# A minibinder against flowering-promoting factor 1-like protein 3

The target was flowering-promoting factor 1-like protein 3 from Triticeae.

Target sequence: MSGSGSGSGVWVFKNGVMQLQPEQPAAGRKALLYVPTGERMTTLELLERRLGAHGWERYYENRDIVQLHRRDGGIDLISLPRDFTKFRSTHMYDVVLKNRDSFKVVDVPT

Starting binder sequence: PTEADRLRERIMLTRSGMKNSLDILRNDGKEIFPDLGKEELEEFRQSIRARYMSLLNDVEARLEEVEAQ

This is the structural model for those sequences.
Amino acid sequence: MSGSGSGSGVWVFKNGVMQLQPEQPAAGRKALLYVPTGERMTTLELLERRLGAHGWERYYENRDIVQLHRRDGGIDLISLPRDFTKFRSTHMYDVVLKNRDSFKVVDVPT
Amino acid sequence: PTEADRLRERIMLTRSGMKNSLDILRNDGKEIFPDLGKEELEEFRQSIRARYMSLLNDVEARLEEVEAQ
């Protein structure tokens, strides 16, 4: 990919509609990968299931968020948006901070 | 344990989780996330703080309600 973007991305025509897509890795989307399987965390259910395998369980929730804690009584908490379309890179980095060997943040092309 | 006891524990965990995340980022953030610039790291730190402070406000308000009974 040799082009460099300016502004907020590039409009592309896809499936009969114009869509805005990020053009550069620095301006591109981030994704959270589960290292043991290489899966991208695309839904709250999937992410919770993988965190559950590493000792996390729901501790508190409301309409906007789900808060997880460690089953063994550790001090860390993970706060996730209930609406996963609001799951952003800052949440991804928070997951990695607390599960460094199990998750990583990667850049997604386009 | 009473409801108040559980709420106090949640407050403690939320404060500790926030402090731990902010401390790790301050001390090791560039090593953990070498692709993040200083502006991105600061946005991340502020996002973490804002989320955890919102949770604390909710839990503290609930604890006040429970203790008023």
């Amino acid at each position: 990919m040799s082009g460099s973007g300016s502004g907020s991305g590039v409009w592309v025509f896809k499936n009969g509609v114009m869509q805005l897509q990020p053009e550069q890795p620095a301006a591109g989307r981030k994704a959270l990968l589960y290292v043991p399987t290489g899966e991208r965390m695309t839904t709250l259910e999937l992410l919770e299931r993988r965190l559950g395998a590493h000792g996390w369980e729901r501790y508190y929730e409301n309409r906007d968020i789900v808060q997880l804690h460690r089953r063994d009584g550790g001090i860390d908490l993970i706060s996730l948006p209930r609406d996963f379309t609001k799951f952003r890179s800052t949440h991804m980095y928070d997951v990695v901070l607390k599960n460094r060997d199990s998750f990583k943040v990667v850049d997604v092309p386009t | 344990p009473t409801e108040a006891d559980r709420l106090r524990e949640r407050i403690m965990l939320t404060r500790s989780g926030m402090k731990n995340s902010l401390d790790i980022l301050r001390n090791d953030g560039k090593e953990i996330f070498p692709d993040l610039g200083k502006e991105e790291l600061e946005e991340f730190r502020q996002s973490i703080r804002a989320r955890y402070m919102s949770l604390l406000n909710d839990v503290e308000a609930r604890l006040e309600e429970v203790e008023a009974q």

All structures and effects described here were predicted by computation, not measured.

## The middle of the interface

The first trial made the substitution L55I in binder helix 2, where leucine rested against target I65. The variant ranked far higher than the start and became the baseline, the design on which further substitutions were made. Isoleucine kept I65 and reached target Y60, while new contacts elsewhere included binder V59 with Y60 and binder Y52 with target L77. Branching nearer the backbone may have seated the helix better on this hydrophobic patch.

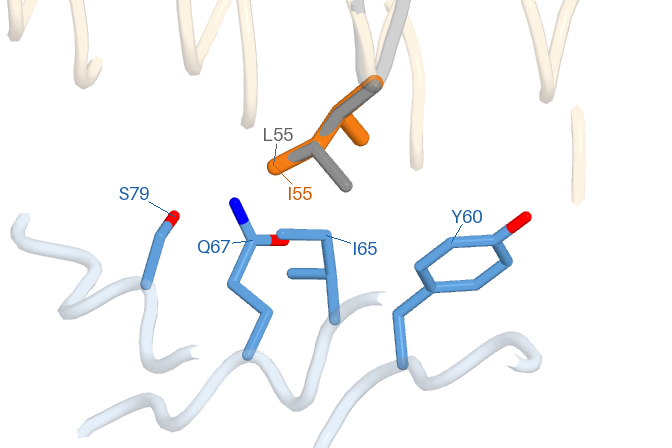
Binder L55I near target Y60, I65, Q67 and S79, with the old side chain gray, the new one orange and target residues blue. These views use one predicted model apiece and draw its polar contacts as dashes; some don't hold up in repeat predictions, and the text doesn't count them.

G17I replaced a glycine in binder helix 1 that only grazed target I75. It was predicted to destabilize the complex greatly and was dropped. No reliable pose emerged, so crowding of the target loop by the bulky side chain was only a plausible explanation.

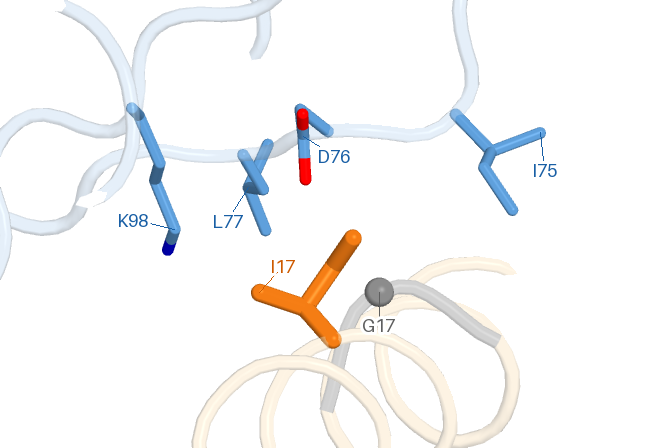
Binder G17I beside target I75, D76, L77 and K98.

R51M changed a helix 2 arginine that hydrogen-bonded to the side chain and backbone of target T90 and leaned on H91. Predicted binding received a large boost, and M51 joined the baseline. Methionine lay against both target residues without those bonds. Binder E9 and R10 gained hydrogen bonds to target Y59, although binder N20 and F44 lost some packing. A flexible nonpolar chain probably covered this surface without the cost of partly burying a charge.

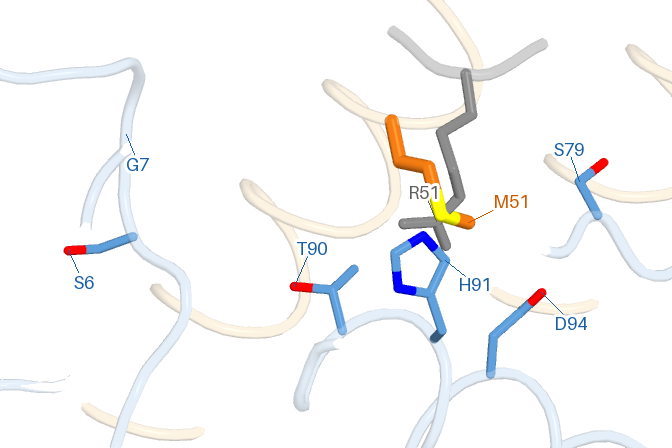
Binder R51M among target S79, T90, H91 and D94.

## Binder helix 1 and the loop

E9A shortened a helix 1 glutamate that touched and hydrogen-bonded to target Y59. The ranking hardly moved, and E9 stayed. Alanine made only faint contact with the tyrosine, suggesting that the glutamate's bond contributed little.

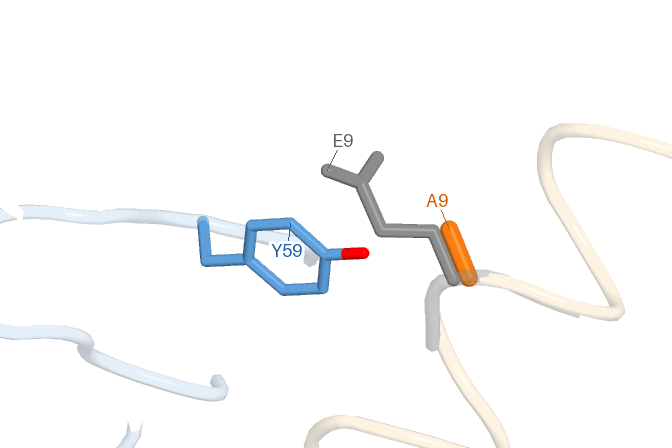
Binder E9A next to target Y59.

In the binder loop, F33L replaced a ring that lay across target Y93, V96 and L97. Predicted stability was essentially unchanged, so F33 remained. Leucine gave up L97, but binder I32 picked up that contact, perhaps compensating for the smaller side chain.

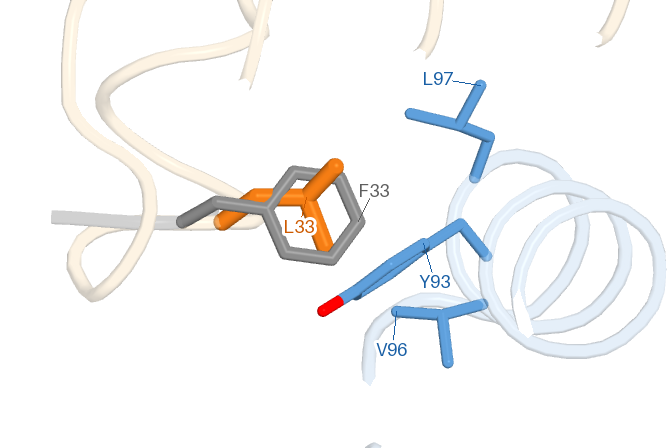
Binder F33L facing target Y93, V96 and L97.

G17S added a small polar side chain to the helix 1 glycine, whose backbone now hydrogen-bonded to target K98. It ranked level with the baseline and was not kept. Serine touched target D76 and L77 and bonded to K98 and the L77 backbone. Meanwhile binder T14 lost its contacts with target Q67 and L77, so gains and losses may have cancelled.

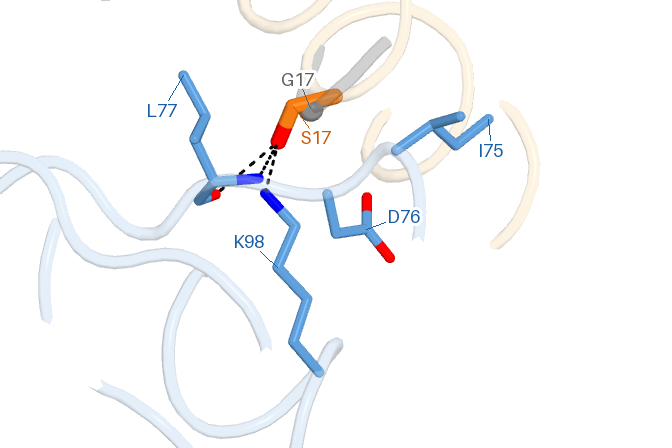
Binder G17S with target I75, D76, L77 and K98.

L25K put a charge on helix 1 where leucine had met target L97. The substitution was predicted to diminish binding and was discarded. Lysine found no lasting partner, and new packing of binder I48 against target T90 and D94 did not make up the difference. The likely cost was the lost hydrophobic cover over L97.

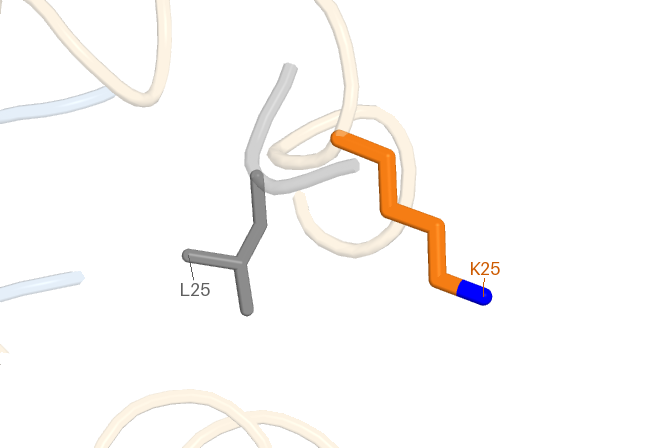
Binder L25K, with no target residue near enough to be drawn.

## Binder helix 2 and the target helix

E43N neutralized a helix 2 glutamate that had no persistent contact with the target. Predicted binding stayed about the same, and the baseline was retained. Asparagine was equally unengaged, which suggested that the charge mattered little here.

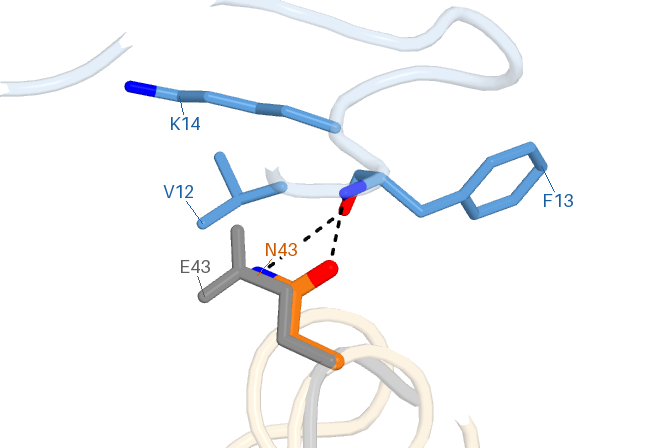
Binder E43N with target V12, F13 and K14.

S47A removed the hydroxyl from a helix 2 serine that sat against target T90. The variant ranked alongside the baseline and was set aside. Alanine preserved the contact, so a small side chain appeared sufficient, with or without a polar group.

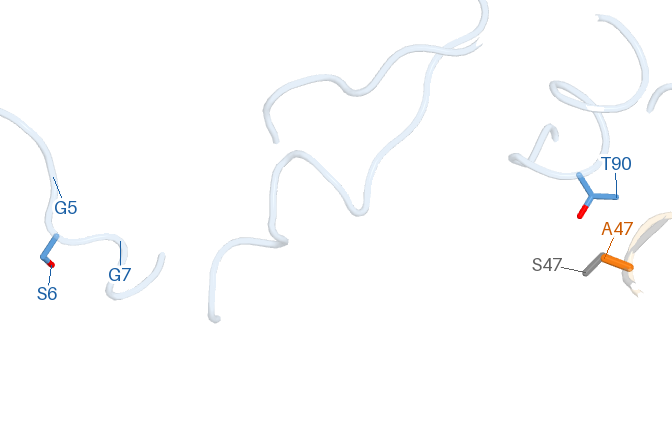
Binder S47A near target G5, S6, G7 and T90.

The next trial, E43L, made the unengaged helix 2 glutamate hydrophobic. It had no appreciable effect on predicted stability, and E43 stayed. Leucine also formed no steady contact, presumably because no suitable nonpolar surface lay within reach.

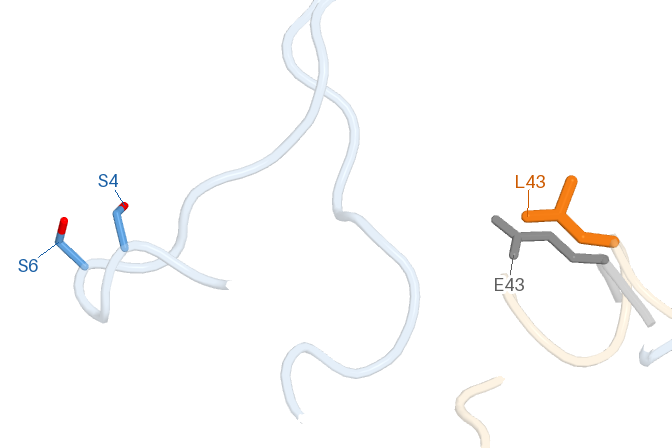
Binder E43L near target S4 and S6.

F44V reduced a helix 2 side chain that pressed on target Y93 and L97. It was predicted to stabilize the complex and entered the baseline with I55 and M51. Valine touched only Y93, while binder S47 gained a hydrogen bond to target T90. Removing the ring may have let the helices settle together more comfortably, though the contacts alone did not establish why the smaller residue was favored.

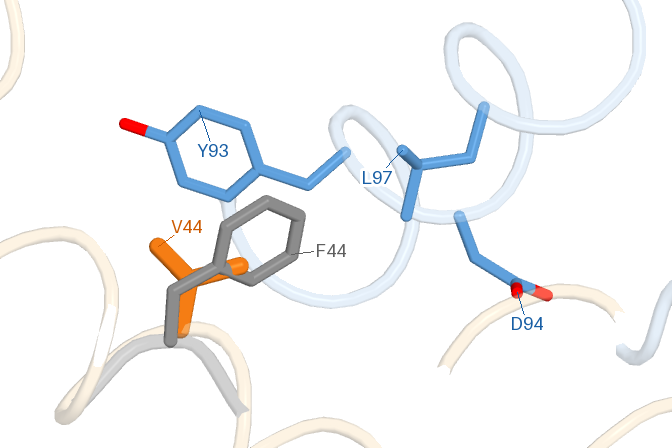
Binder F44V opposite target Y93, D94 and L97.

## The surface along helix 1 and the loop

G17S was tried on the baseline containing V44, where the glycine backbone still bonded to target K98. The ranking again held steady, and glycine remained. Serine made the same contacts with target D76, L77 and K98 as before. This time binder S16 lost a bond to the target I75 backbone and binder E9 lost packing against target Y59, possibly another even exchange.

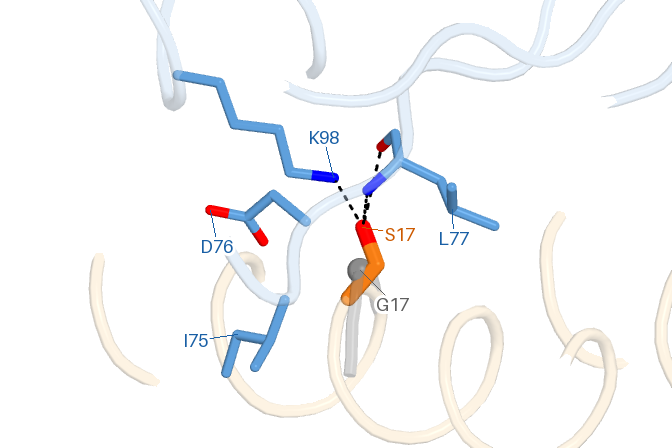
Binder G17S amid target I75, D76, L77 and K98.

F33L was also repeated, with the loop phenylalanine still spanning target Y93, V96 and L97. Predicted binding was neither boosted nor diminished to any clear degree, and F33 was retained. Leucine now held only Y93, and binder I32 again met L97. The neighboring binder residues seemed able to share the task of covering this patch.

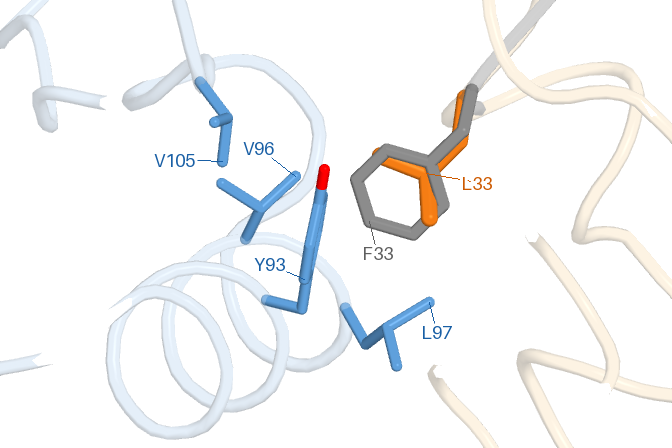
Binder F33L with target Y93, V96, L97 and V105.

L36Y introduced an aromatic ring and a hydroxyl where a loop leucine touched target Y93. The two designs ranked about equally, so L36 stayed. Tyrosine kept that packing and hydrogen-bonded to target K30 and Y93, while binder Y52 reached target S79. The new bonds may have done little more than replace bonds to water.

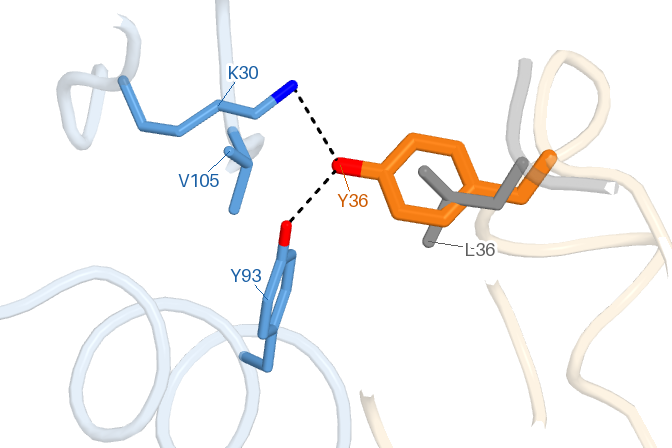
Binder L36Y beside target K30, Y93 and V105.

E9D kept the charge but shortened the helix 1 side chain that lay against and bonded to target Y59. The complex was predicted to be about as stable as before, and the substitution was not adopted. Aspartate merely brushed Y59, as alanine had, reinforcing the inference that this contact was dispensable.

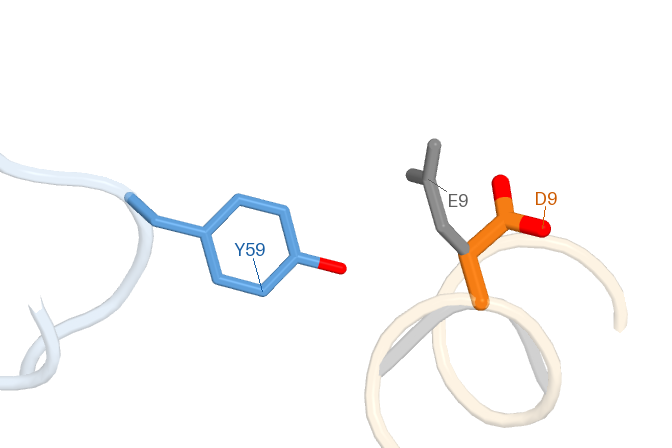
Binder E9D beside target Y59.

T14I replaced a helix 1 threonine that hydrogen-bonded to target Q67. No real change in rank followed, and threonine was kept. Isoleucine packed against target L77 instead, and binder E9 lost its bond to target Y59. Nonpolar contact apparently made up for the polar interactions surrendered.

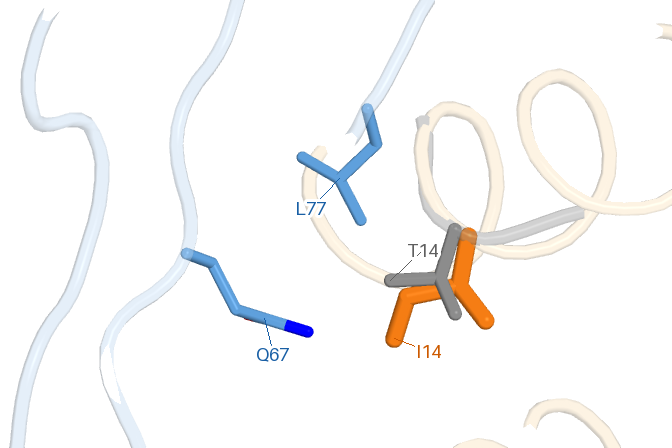
Binder T14I near target Q67 and L77.

At the end of helix 1, I32L moved the branch point of a side chain resting on target R100. Predicted binding was much the same, leaving I32 in place. Leucine maintained the contact, perhaps because the flexible arginine could accommodate either shape.

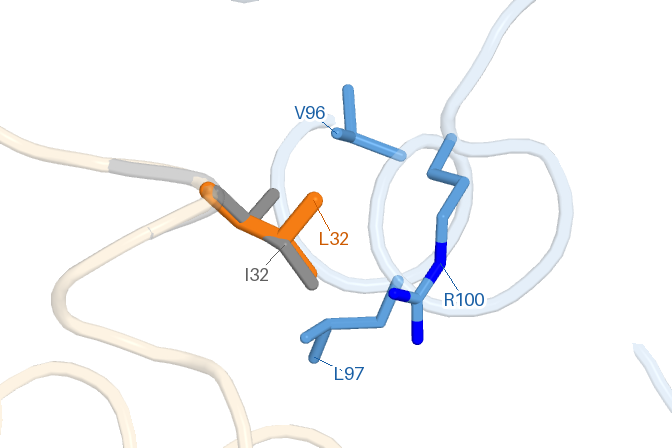
Binder I32L facing target V96, L97 and R100.

G17P placed a proline within helix 1, at the glycine whose backbone bonded to target K98. The variant ranked lower and was rejected. Proline touched target D76 and L77, but the K98 bond disappeared, as did the bonds from binder E9 and the R10 backbone to target Y59. Rigid and lacking an amide hydrogen, proline probably distorted the helix.

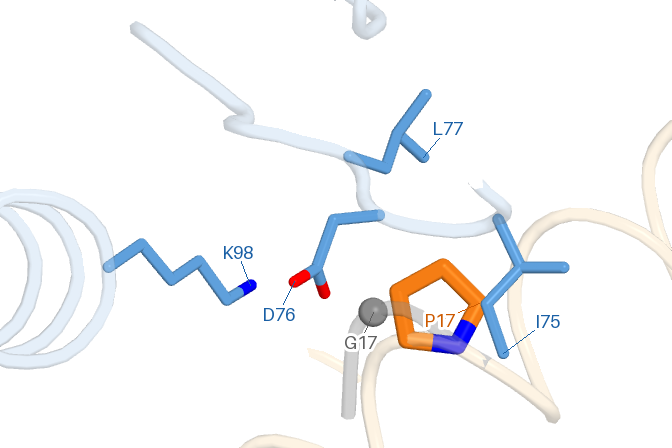
Binder G17P alongside target I75, D76, L77 and K98.

## The interface as a whole

The best design combined F44V, R51M and L55I. It ranked far higher than the start, and its interface was predicted with confidence.

Final binder sequence: PTEADRLRERIMLTRSGMKNSLDILRNDGKEIFPDLGKEELEEVRQSIRAMYMSILNDVEARLEEVEAQ

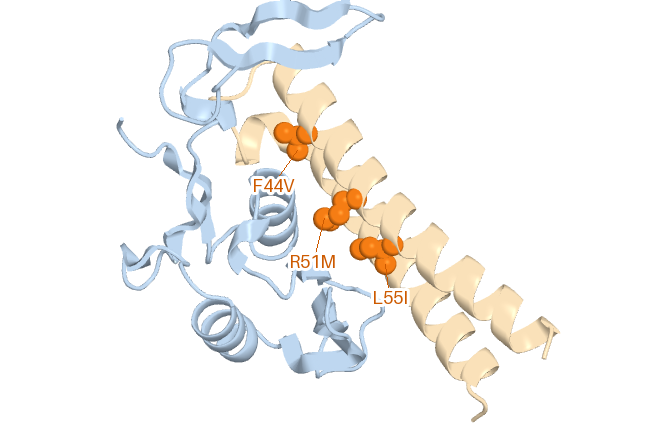
The final complex, with the target pale blue, the binder pale orange and the side chains of binder V44, M51 and I55 as orange spheres.

The predictions favored well-fitted nonpolar side chains on binder helix 2: isoleucine at 55 against target I65, methionine at 51 across target T90, H91 and D94, and valine rather than phenylalanine at 44 against target Y93. They also preferred leucine to lysine at binder position 25, beside target L97. Binder positions 32, 33 and 36 accepted the alternative hydrophobic or aromatic residues tried, while 9, 14, 43 and 47 showed little preference.

The modelled interface also included binder L13 against target Y59, I75 and L77, and hydrogen bonds from binder R10 to target Y59, Y60 and Q67, binder N20 to target D76, and binder S21 and Y52 to target D94 and K98. These binder residues were never varied, so their importance remained untested.

At binder position 17, the predictions favored a small residue, glycine or serine. The choices they argued against were isoleucine or proline there, lysine at 25 and arginine at 51, and added hydrogen bonds alone were no guarantee of stronger predicted binding.